User: The target is a bacterial DUF721 domain-containing protein, possibly just one domain of it, and the binder is an antibody Fv.

Target: MGRESRACAVSDLESIRGIIDTALGRWGVGHVGAFVKLSENWSMIAGEQWAKHARPLLLRRAVLTVEASPAAASILRYSVGDLLRALDREIGEGVVTEVRIQLAGQGRSTG

Starting Fv: VH: EVQLQESGAELMKPGASVKISCKATGYTSTRQIYEWIKQRPGHSLEWIGEIRPGKPKIYYNEKVKGKVTFTADASSNTAYMQLSSLTSEDSAVYYCARYFDGDRYWGQGTTLTVSS VL: DIELTQSPATLSVTPGDSVSLSCRASQSVGSNLHWYQQKSHESPRLLIKYAKKRLSGIPSRFSGSGSGTDFTLSINSVETEDFGVYFCQQLIGSTQTFGGGTKLDIK

A model of the two together, with the target as the first chain:
């Protein structure tokens, strides 16, 4: 790993946070840290319905992709607003602005 | 430091309308969520609703539907709550609030008194 | 709407006493139950989220327990700064609700 991935070019905590974000890709770094937090706390943040029937796959450019069965997806889509509100409270305002439900057994062609 | 500054106390007559402001400073963004909470003297807290960047953009407590209107000016980090057709039941302290870093921050409260 | 019933309404204690405040939900909220403290003439302060998770800066004498419909906020060895009103809150639905509060008074 090059020195650029660990460069602390600036002298304070805000600068260190910015470097971490840059090292993992700006949008990717922000949502990678956020994705880890939401994944580790999924059942607490998302609640029982989401936890039982969906799992988070990735967060990219403020779009959280979760996987669910077709039956679960048809029900969960009506709760996306509630999930986004919980994520705004726990992960950060506007960090996740859209939830995409990927059907179990399909690739990413539905994006 | 995260801070929310509300507009000053209001003395209003029944039937009037009032607009309460909430200005955020410290760790602000154009995407912040503002919540509004009512507390009548000697009573518990009552969530009025929120205005947020996502969809749906606004949530109202069903009990206040038609009473309140939320707006926000992202460029000035200021949210507004308008109360219409005021009655004595609207006399309360009104708080704005937001979440930051997993914690909830509150304004100082705006006291509204509606008297005949 | 989910109703939250807090008991007792008032609890009078001497500093050093240990107390438990109850919050009961009209239907299960899982762990989505949160506790606030409000001192006289102040805005509320979040103490505990998700039934048991104490916020940064909240003294360890505060703890929460419970799940489903029955929840408890415990204060071990009450200090003078702890007097005030305590509210529980649920966040499970689109409408947030608060309990009626428990006033913790000096005896």
């Amino acid at each position: 790993m090059g020195r650029e991935s660990r460069a602390c070019a600036v002298s304070d905590l805000e600068s260190i946070r910015g470097i971490i974000d840059t090292a993992l890709g700006r949008w990717g770094v922000g949502h990678v840290g956020a994705f880890v937090k939401l994944s580790e706390n999924w059942s607490m943040i998302a609640g029982e319905q989401w936890a039982k029937h969906a799992r988070p796959l990735l967060l990219r450019r403020a779009v959280l992709t979760v996987e669910a069965s077709p039956a679960a997806a048809s029900i969960l889509r009506y709760s996306v607003g509630d999930l986004l509100r919980a994520l705004d409270r726990e992960i950060g305002e506007g960090v996740v602005t859209e939830v995409r439900i990927q059907l179990a057994g399909q690739g990413r062609s539905t994006g | 430091e995260v801070q929310l500054q509300e507009s000053g106390a209001e003395l209003m007559k029944p039937g009037a309308s009032v607009k309460i402001s909430c200005k955020a400073t410290g760790y602000t963004s154009t995407r912040q969520i503002y919540e509004w909470i009512k507390q009548r003297p000697g009573h518990s807290l009552e969530w009025i609703g929120e205005i947020r960047p996502g969809k749906p953009k606004i949530y109202y407590n069903e009990k206040v539907k038609g009473k309140v209107t939320f707006t926000a000016d992202a460029s000035s980090n200021t949210a507004y709550m308008q109360l219409s057709s005021l009655t004595s039941e609207d006399s309360a302290v009104y708080y704005c609030a937001r979440y930051f870093d997993g914690d909830r921050y509150w304004g100082q409260g705006t006291t509204l008194t509606v008297s005949s | 709407d989910i109703e939250l019933t807090q008991s007792p309404a008032t609890l009078s204690v001497t500093p050093g006493d240990s107390v438990s405040l109850s919050c009961r939900a009209s239907q299960s909220v899982g762990s989505n139950l949160h506790w606030y403290q409000q001192k006289s003439h102040e805005s509320p302060r979040l103490l505990i989220k998700y039934a048991k998770k104490r916020l940064s800066g909240i003294p360890s004498r505060f703890s929460g327990s419970g799940s489903g419909t029955d929840f408890t906020l415990s204060i071990n060895s009450v200090e003078t700064e702890d007097f005030g009103v305590y509210f529980c809150q649920q966040l499970i639905g689109s409408t947030q609700t608060f309990g009626g509060g428990t006033k913790l008074d000096i005896k």

Where is the site?

Advisor: It is a charged, largely helical surface with an adjoining loop. All structures here are modeled, so every effect on binding is a prediction. Numbering is sequential along each chain, and binder residues are marked VH or VL.

Initially, the target's R85 forms a salt bridge with VH E50 and lies against VH Y59. Target D88 pairs with VH R52, and target R89 rests against VH Y99 and VL L91. Target E90 pairs with VL K49 and hydrogen-bonds to VL Y50, which also covers target M44.

User: How does VH Q32N+Y99E+G102Y with VL G93W affect binding?

Advisor: Negatively, and strongly so in the prediction. VH Y99 loses the ring that meets target R89, while the glycines grazing target R89 and R85 become bulky aromatics. Crowding is plausible, but the variant has no reliable pose to confirm it.

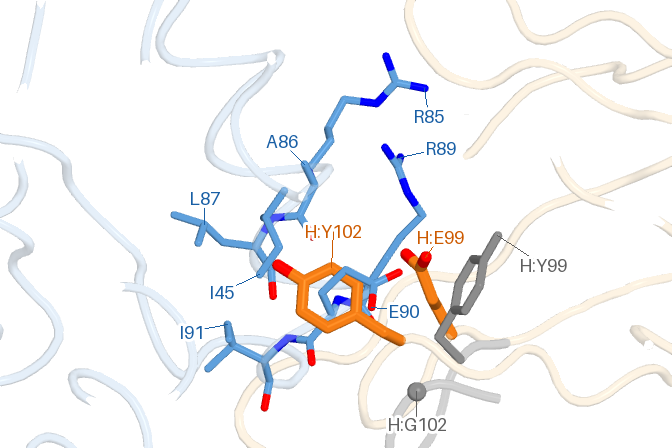
VH G102Y+Y99E laid onto the baseline pose near target R85, R89 and E90, with old side chains gray, new ones orange and target residues blue. Each close-up shows one of several predicted models, with close polar atoms joined by dashes; only those that persist from model to model count as bonds in the text.

User: Is the target bound less tightly after VH Y59E+Y99Q with VL K49R?

Advisor: Yes, far less tightly, according to the model. The VH tyrosines lying against target R85 and R89 are both removed, while framework position VL 49 keeps its charge. Aromatic rings suit arginine's flat end, so their loss may matter, though the new contacts cannot be resolved.

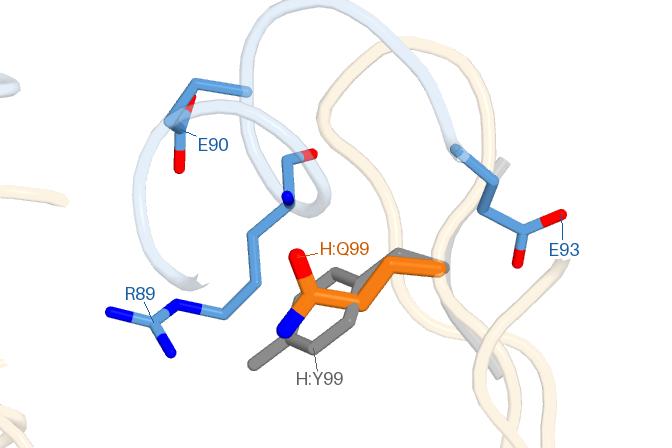
VH Y99Q overlaid on the baseline pose near target R89, E90 and E93.

User: Does VH S29D+Y99F with VL Y50M+L91F compromise binding?

Advisor: Yes, it is predicted to compromise it severely, and no dependable pose emerges. Methionine cannot reproduce the hydrogen bond from VL Y50 to target E90, and both side chains resting on target R89 change too.

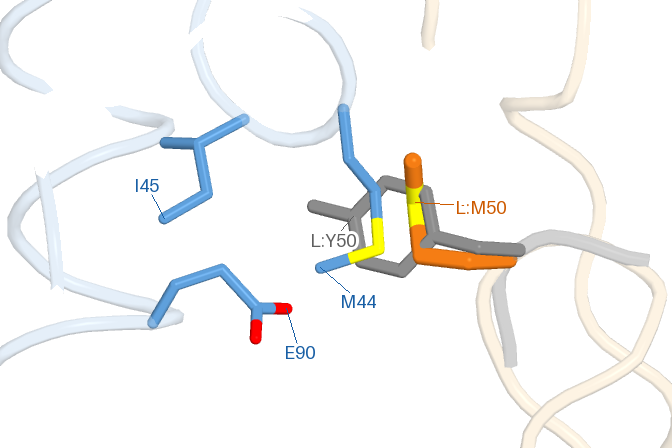
VL Y50M overlaid on the baseline pose near target M44, I45 and E90.

User: What happens if we go with VH E50L+Y59R+G102D?

Advisor: Predicted binding gets much weaker. Target R85 loses its acidic partner, VH E50, and its neighbor VH Y59 becomes another positive charge. Repulsion is a reasonable inference, although the placement is uncertain.

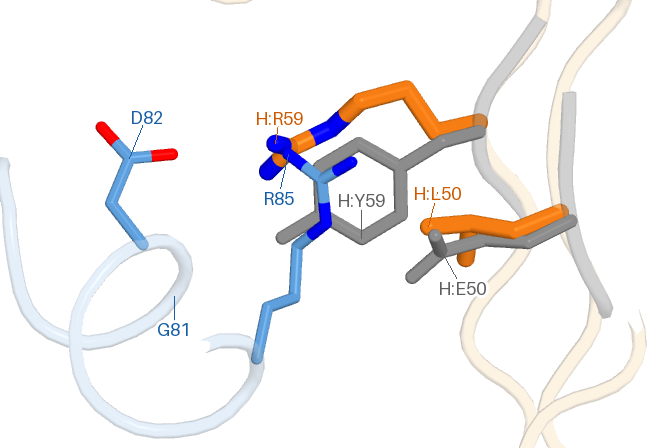
VH Y59R+E50L overlaid on the baseline pose near target D82 and R85.

User: Were the binder to carry VH Q32M+Y59W+Y99I with VL Y50R, how would it fare?

Advisor: Likely far worse than the baseline. Arginine at VL 50 could in principle pair with target E90, but it gives up the ring covering target M44. The VH tyrosines against target R85 and R89 also change, and without a trustworthy pose the cause stays open.

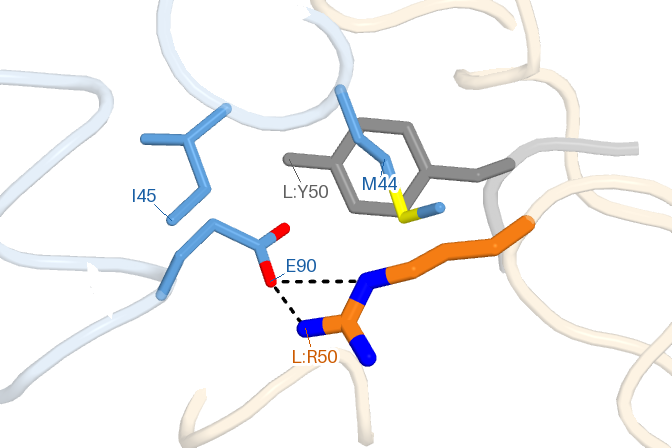
VL Y50R near target M44, I45 and E90.

User: What's the effect of VH S29T+R52Y+Y59R with VL Y50I?

Advisor: Strongly negative, as modeled. The new side chains cannot keep the salt bridge from VH R52 to target D88 or the hydrogen bond from VL Y50 to target E90. An arginine again replaces the ring beside target R85, and the model cannot place this variant with confidence.

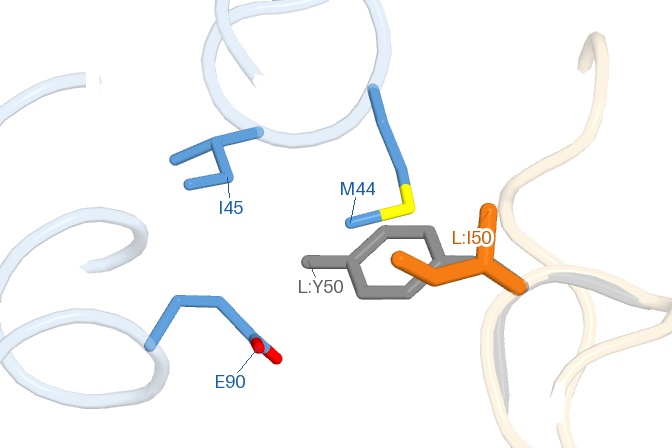
VL Y50I overlaid on the baseline pose near target M44, I45 and E90.

User: Does VH Q32Y with VL Y50H+G93I loosen the hold on the target?

Advisor: Yes, the expected hold is much looser, with no settled pose. Histidine may be too short to bridge target M44 and E90 as VL Y50 does. The other substitutions add bulk where the binder only brushes target E93 and R85.

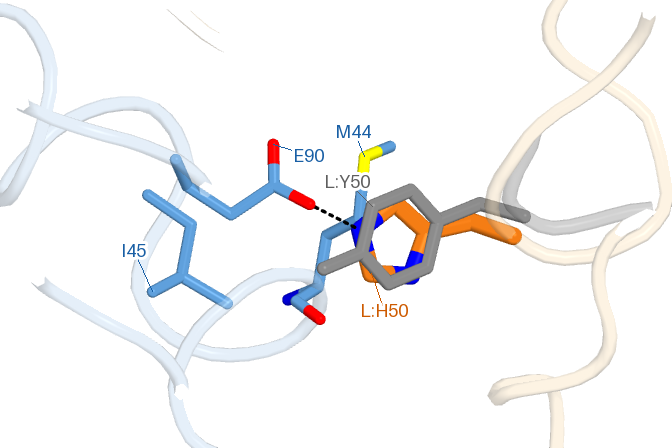
VL Y50H near target M44, I45 and E90.

User: Is binding compromised by VH R31T+E50Q with VL L91W?

Advisor: Yes, heavily, in the prediction. Glutamine has roughly the shape of VH E50 but lacks the charge that pairs with target R85. Tryptophan may also crowd target R89, while VH R31 only skims the target's loop. The pose is too uncertain to separate these effects.

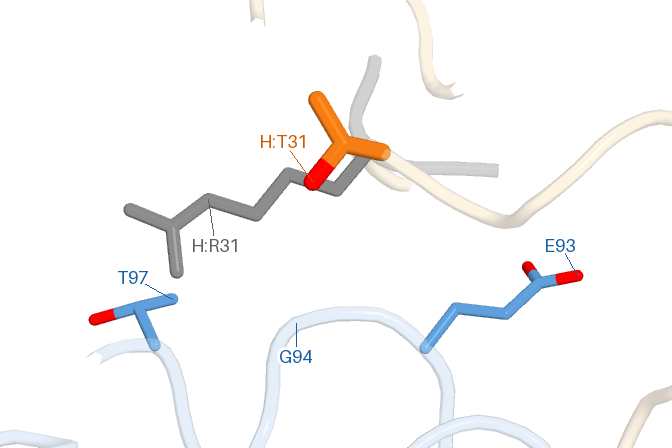
VH R31T overlaid on the baseline pose near target E93, G94 and T97.

User: What happens with VH G54A and VL G30D+S31N+Q96Y?

Advisor: Predicted binding improves greatly, and this becomes the baseline. VL 30 and 31, in CDR-L1, previously have no stable contact. Now VL D30 hydrogen-bonds to the backbone of target E48 and Q49, despite the like charge of E48, and VL N31 to the backbone of target S43 and M44. Short polar side chains are well suited to exposed backbone.

Where VL Q96 only grazes target R89, VL Y96 hydrogen-bonds to target R85 and R89 and lies against R85. VH A54 merely brushes target E93. As the pose shifts, VH K55 gains a salt bridge to target D88, while VL S94 loses its backbone bond to target R85. The broader polar network probably explains the gain, though no substitution is tested alone.

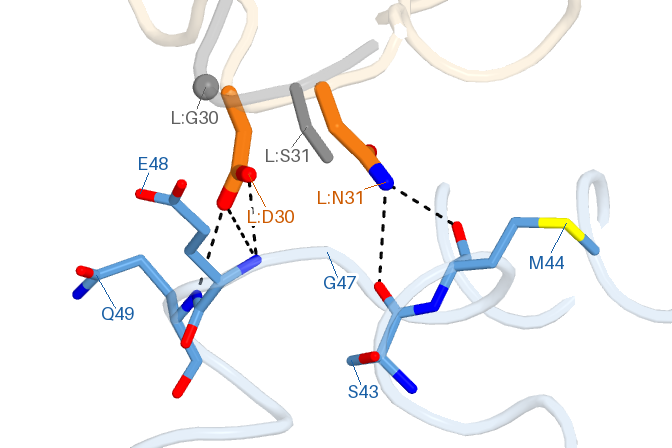
VL G30D+S31N near target S43, M44, E48 and Q49, with the old binder laid onto the new pose.

User: How would VH S29M with VL N31L+K49N+Y50F fare?

Advisor: Likely far worse than the baseline. VL L31 drops the bonds to the target's backbone, and VL N49 loses the salt bridge to target E90. VL F50 still lies against target M44 and E90 but, lacking a hydroxyl, no longer hydrogen-bonds to target R89 or E90. VH 29 stays out of contact. This patch appears to need polar groups as well as shape.

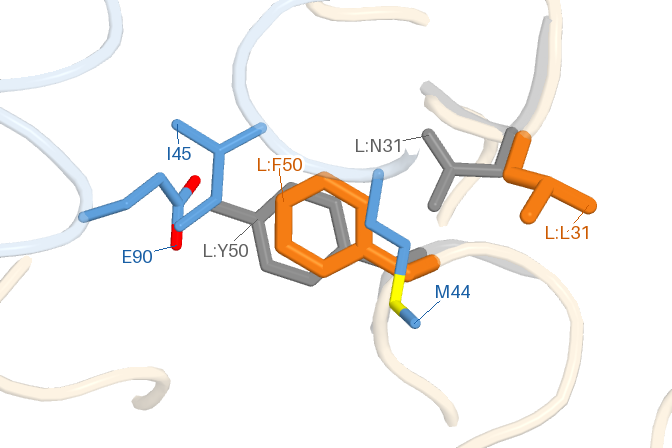
VL Y50F+N31L near target M44, I45 and E90, with the old binder laid onto the new pose.

User: What does VH Y27L+S29D+G102Q do?

Advisor: Harm, by the prediction. VH 27 and 29 make no lasting contact before or after, and VH 102 goes from grazing target R89 and E90 to grazing K37 and E90. The pose moves and VL N31 loses its bond to target S43, but these small changes do not clearly explain the decline.

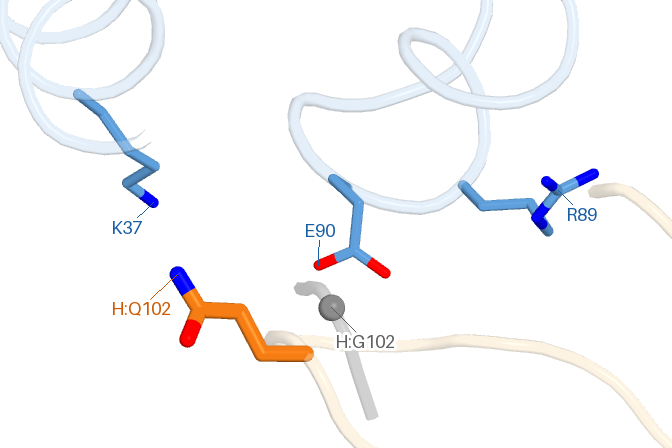
VH G102Q near target K37, R89 and E90.

User: Is the target bound less tightly after VH S29M+A54H with VL L91E?

Advisor: Yes, the model has it bound much less tightly. VH H54 gains a hydrogen bond to target E93, and VL E91 turns a nonpolar contact with target R89 into a salt bridge, while VH 29 remains unengaged. In the shifted pose, however, VL Y50 loses its bond to target R89, VL K49 no longer rests against target M44 and E90, and VH R104 nears the like-charged R89. The new bonds may not repay that disruption.

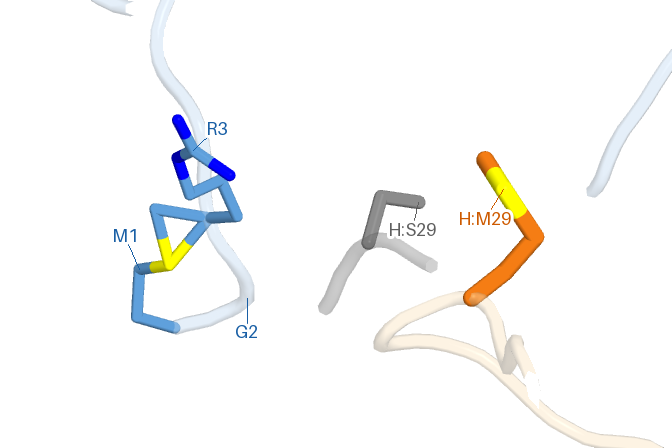
VH S29M with target M1, G2 and R3.

User: Does VH Q32Y+R52E with VL Y50F+L91W compromise binding?

Advisor: Yes, the predicted loss is large, and no reliable pose remains. VH R52E puts an acid where arginine pairs with the acidic target D88. VL Y50 again loses the hydroxyl serving target R89 and E90, and VL 91 gains bulk beside R89. Any of these could contribute.

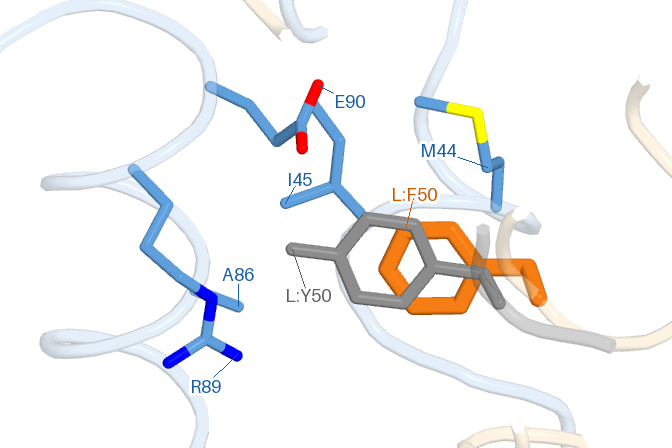
VL Y50F overlaid on the baseline pose near target M44, R89 and E90.

User: What happens if we go with VL Y50K+G93S+S94N+Y96Q?

Advisor: Modeled binding gets weaker. VL K50 keeps contact with target M44 and reaches the backbone of target I45, but abandons R89 and E90. VL S93 loses glycine's backbone bonds to target D82 and R85, and VL Q96 loses tyrosine's bonds to target R85 and R89. The pose shifts, breaking the salt bridge from VH E50 to target R85. Closer contact from VL N94 to that arginine and new backbone bonds from VL L91 and I92 apparently fall short of compensating.

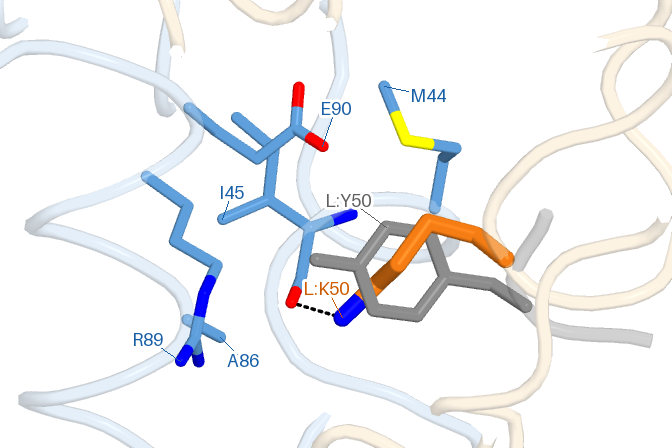
VL Y50K near target M44, I45, R89 and E90.

User: Were the binder to carry VH R52H+Y99T with VL L55M, how would it fare?

Advisor: Likely better, and it becomes the baseline. VH R52 pairs with target D88 but sits close to the positive R85 and R89. Histidine keeps a hydrogen bond to D88 and nestles against it and target E93, plausibly with less repulsion. VH T99 still meets target R89, so a ring is not essential there, and VL 55 stays out of contact.

With the pose adjusted, VH I33 settles against target R89 and E93, and VH R31 gains a backbone bond to E93. VL N31 loses its bond to target S43. The credit belongs to the set as a whole.

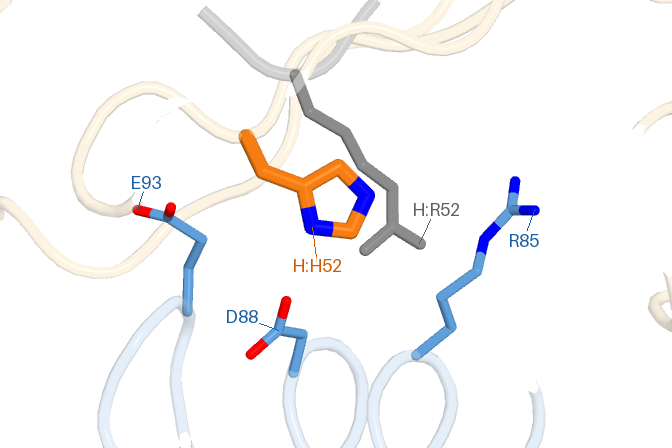
VH R52H near target R85, D88 and E93.

User: What's the effect of VH T30W+E50D+P53H with VL L91D?

Advisor: Strongly negative in the prediction. Aspartate at VH 50 may be too short to reach target R85, and VL D91 removes the leucine against target R89. VH 30 and 53 grow larger beside target E93. With no dependable pose, these explanations remain guesses.

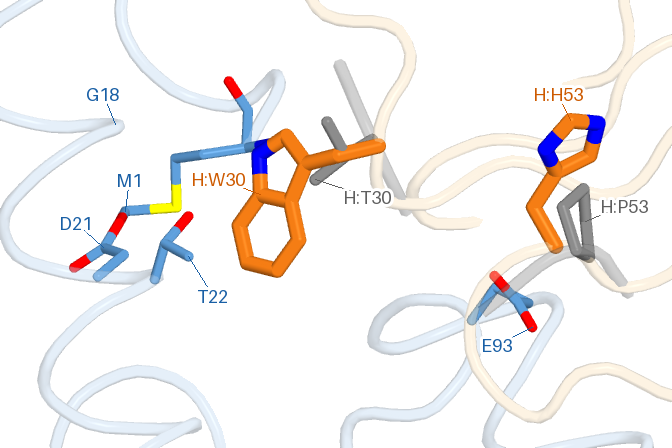
VH T30W+P53H overlaid on the baseline pose near target D21, T22 and E93.

User: Which design is best overall?

Advisor: The one carrying VH R52H+G54A+Y99T and VL G30D+S31N+L55M+Q96Y. It is predicted to bind far better than the start, with a confidently modeled interface.

Final Fv: VH: EVQLQESGAELMKPGASVKISCKATGYTSTRQIYEWIKQRPGHSLEWIGEIHPAKPKIYYNEKVKGKVTFTADASSNTAYMQLSSLTSEDSAVYYCARTFDGDRYWGQGTTLTVSS VL: DIELTQSPATLSVTPGDSVSLSCRASQSVDNNLHWYQQKSHESPRLLIKYAKKRMSGIPSRFSGSGSGTDFTLSINSVETEDFGVYFCQQLIGSTYTFGGGTKLDIK

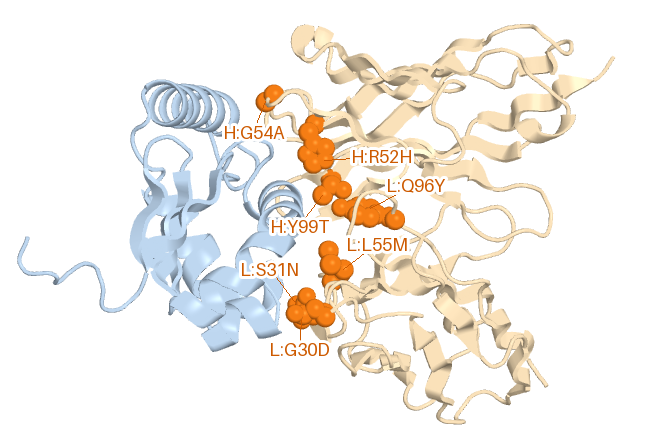
The final complex, with the target pale blue, the binder pale orange and side chains that differ from the start as orange spheres.

User: What does this target want from a binder?

Advisor: The predictions favor surrounding target R85 with the acid VH E50 and the rings of VH Y59 and VL Y96, and meeting target R89 with the modest side chains of VL L91, VH I33 and VH T99. Target M44 and E90 suit the positive VL K49 and both the ring and hydroxyl of VL Y50. Target D88 and the E93 loop suit VH H52, the positive VH K55 and backbone hydrogen bonds. Short polar residues at VL 30 and 31 extend the interface to the backbone around target M44 and E48.

The predictions discourage replacing VH E50, VH Y59, VL Y50 or VL L91, enlarging VL G93, and adding positive charge beside the target's arginines. Every variant combines substitutions, so these are patterns rather than isolated effects.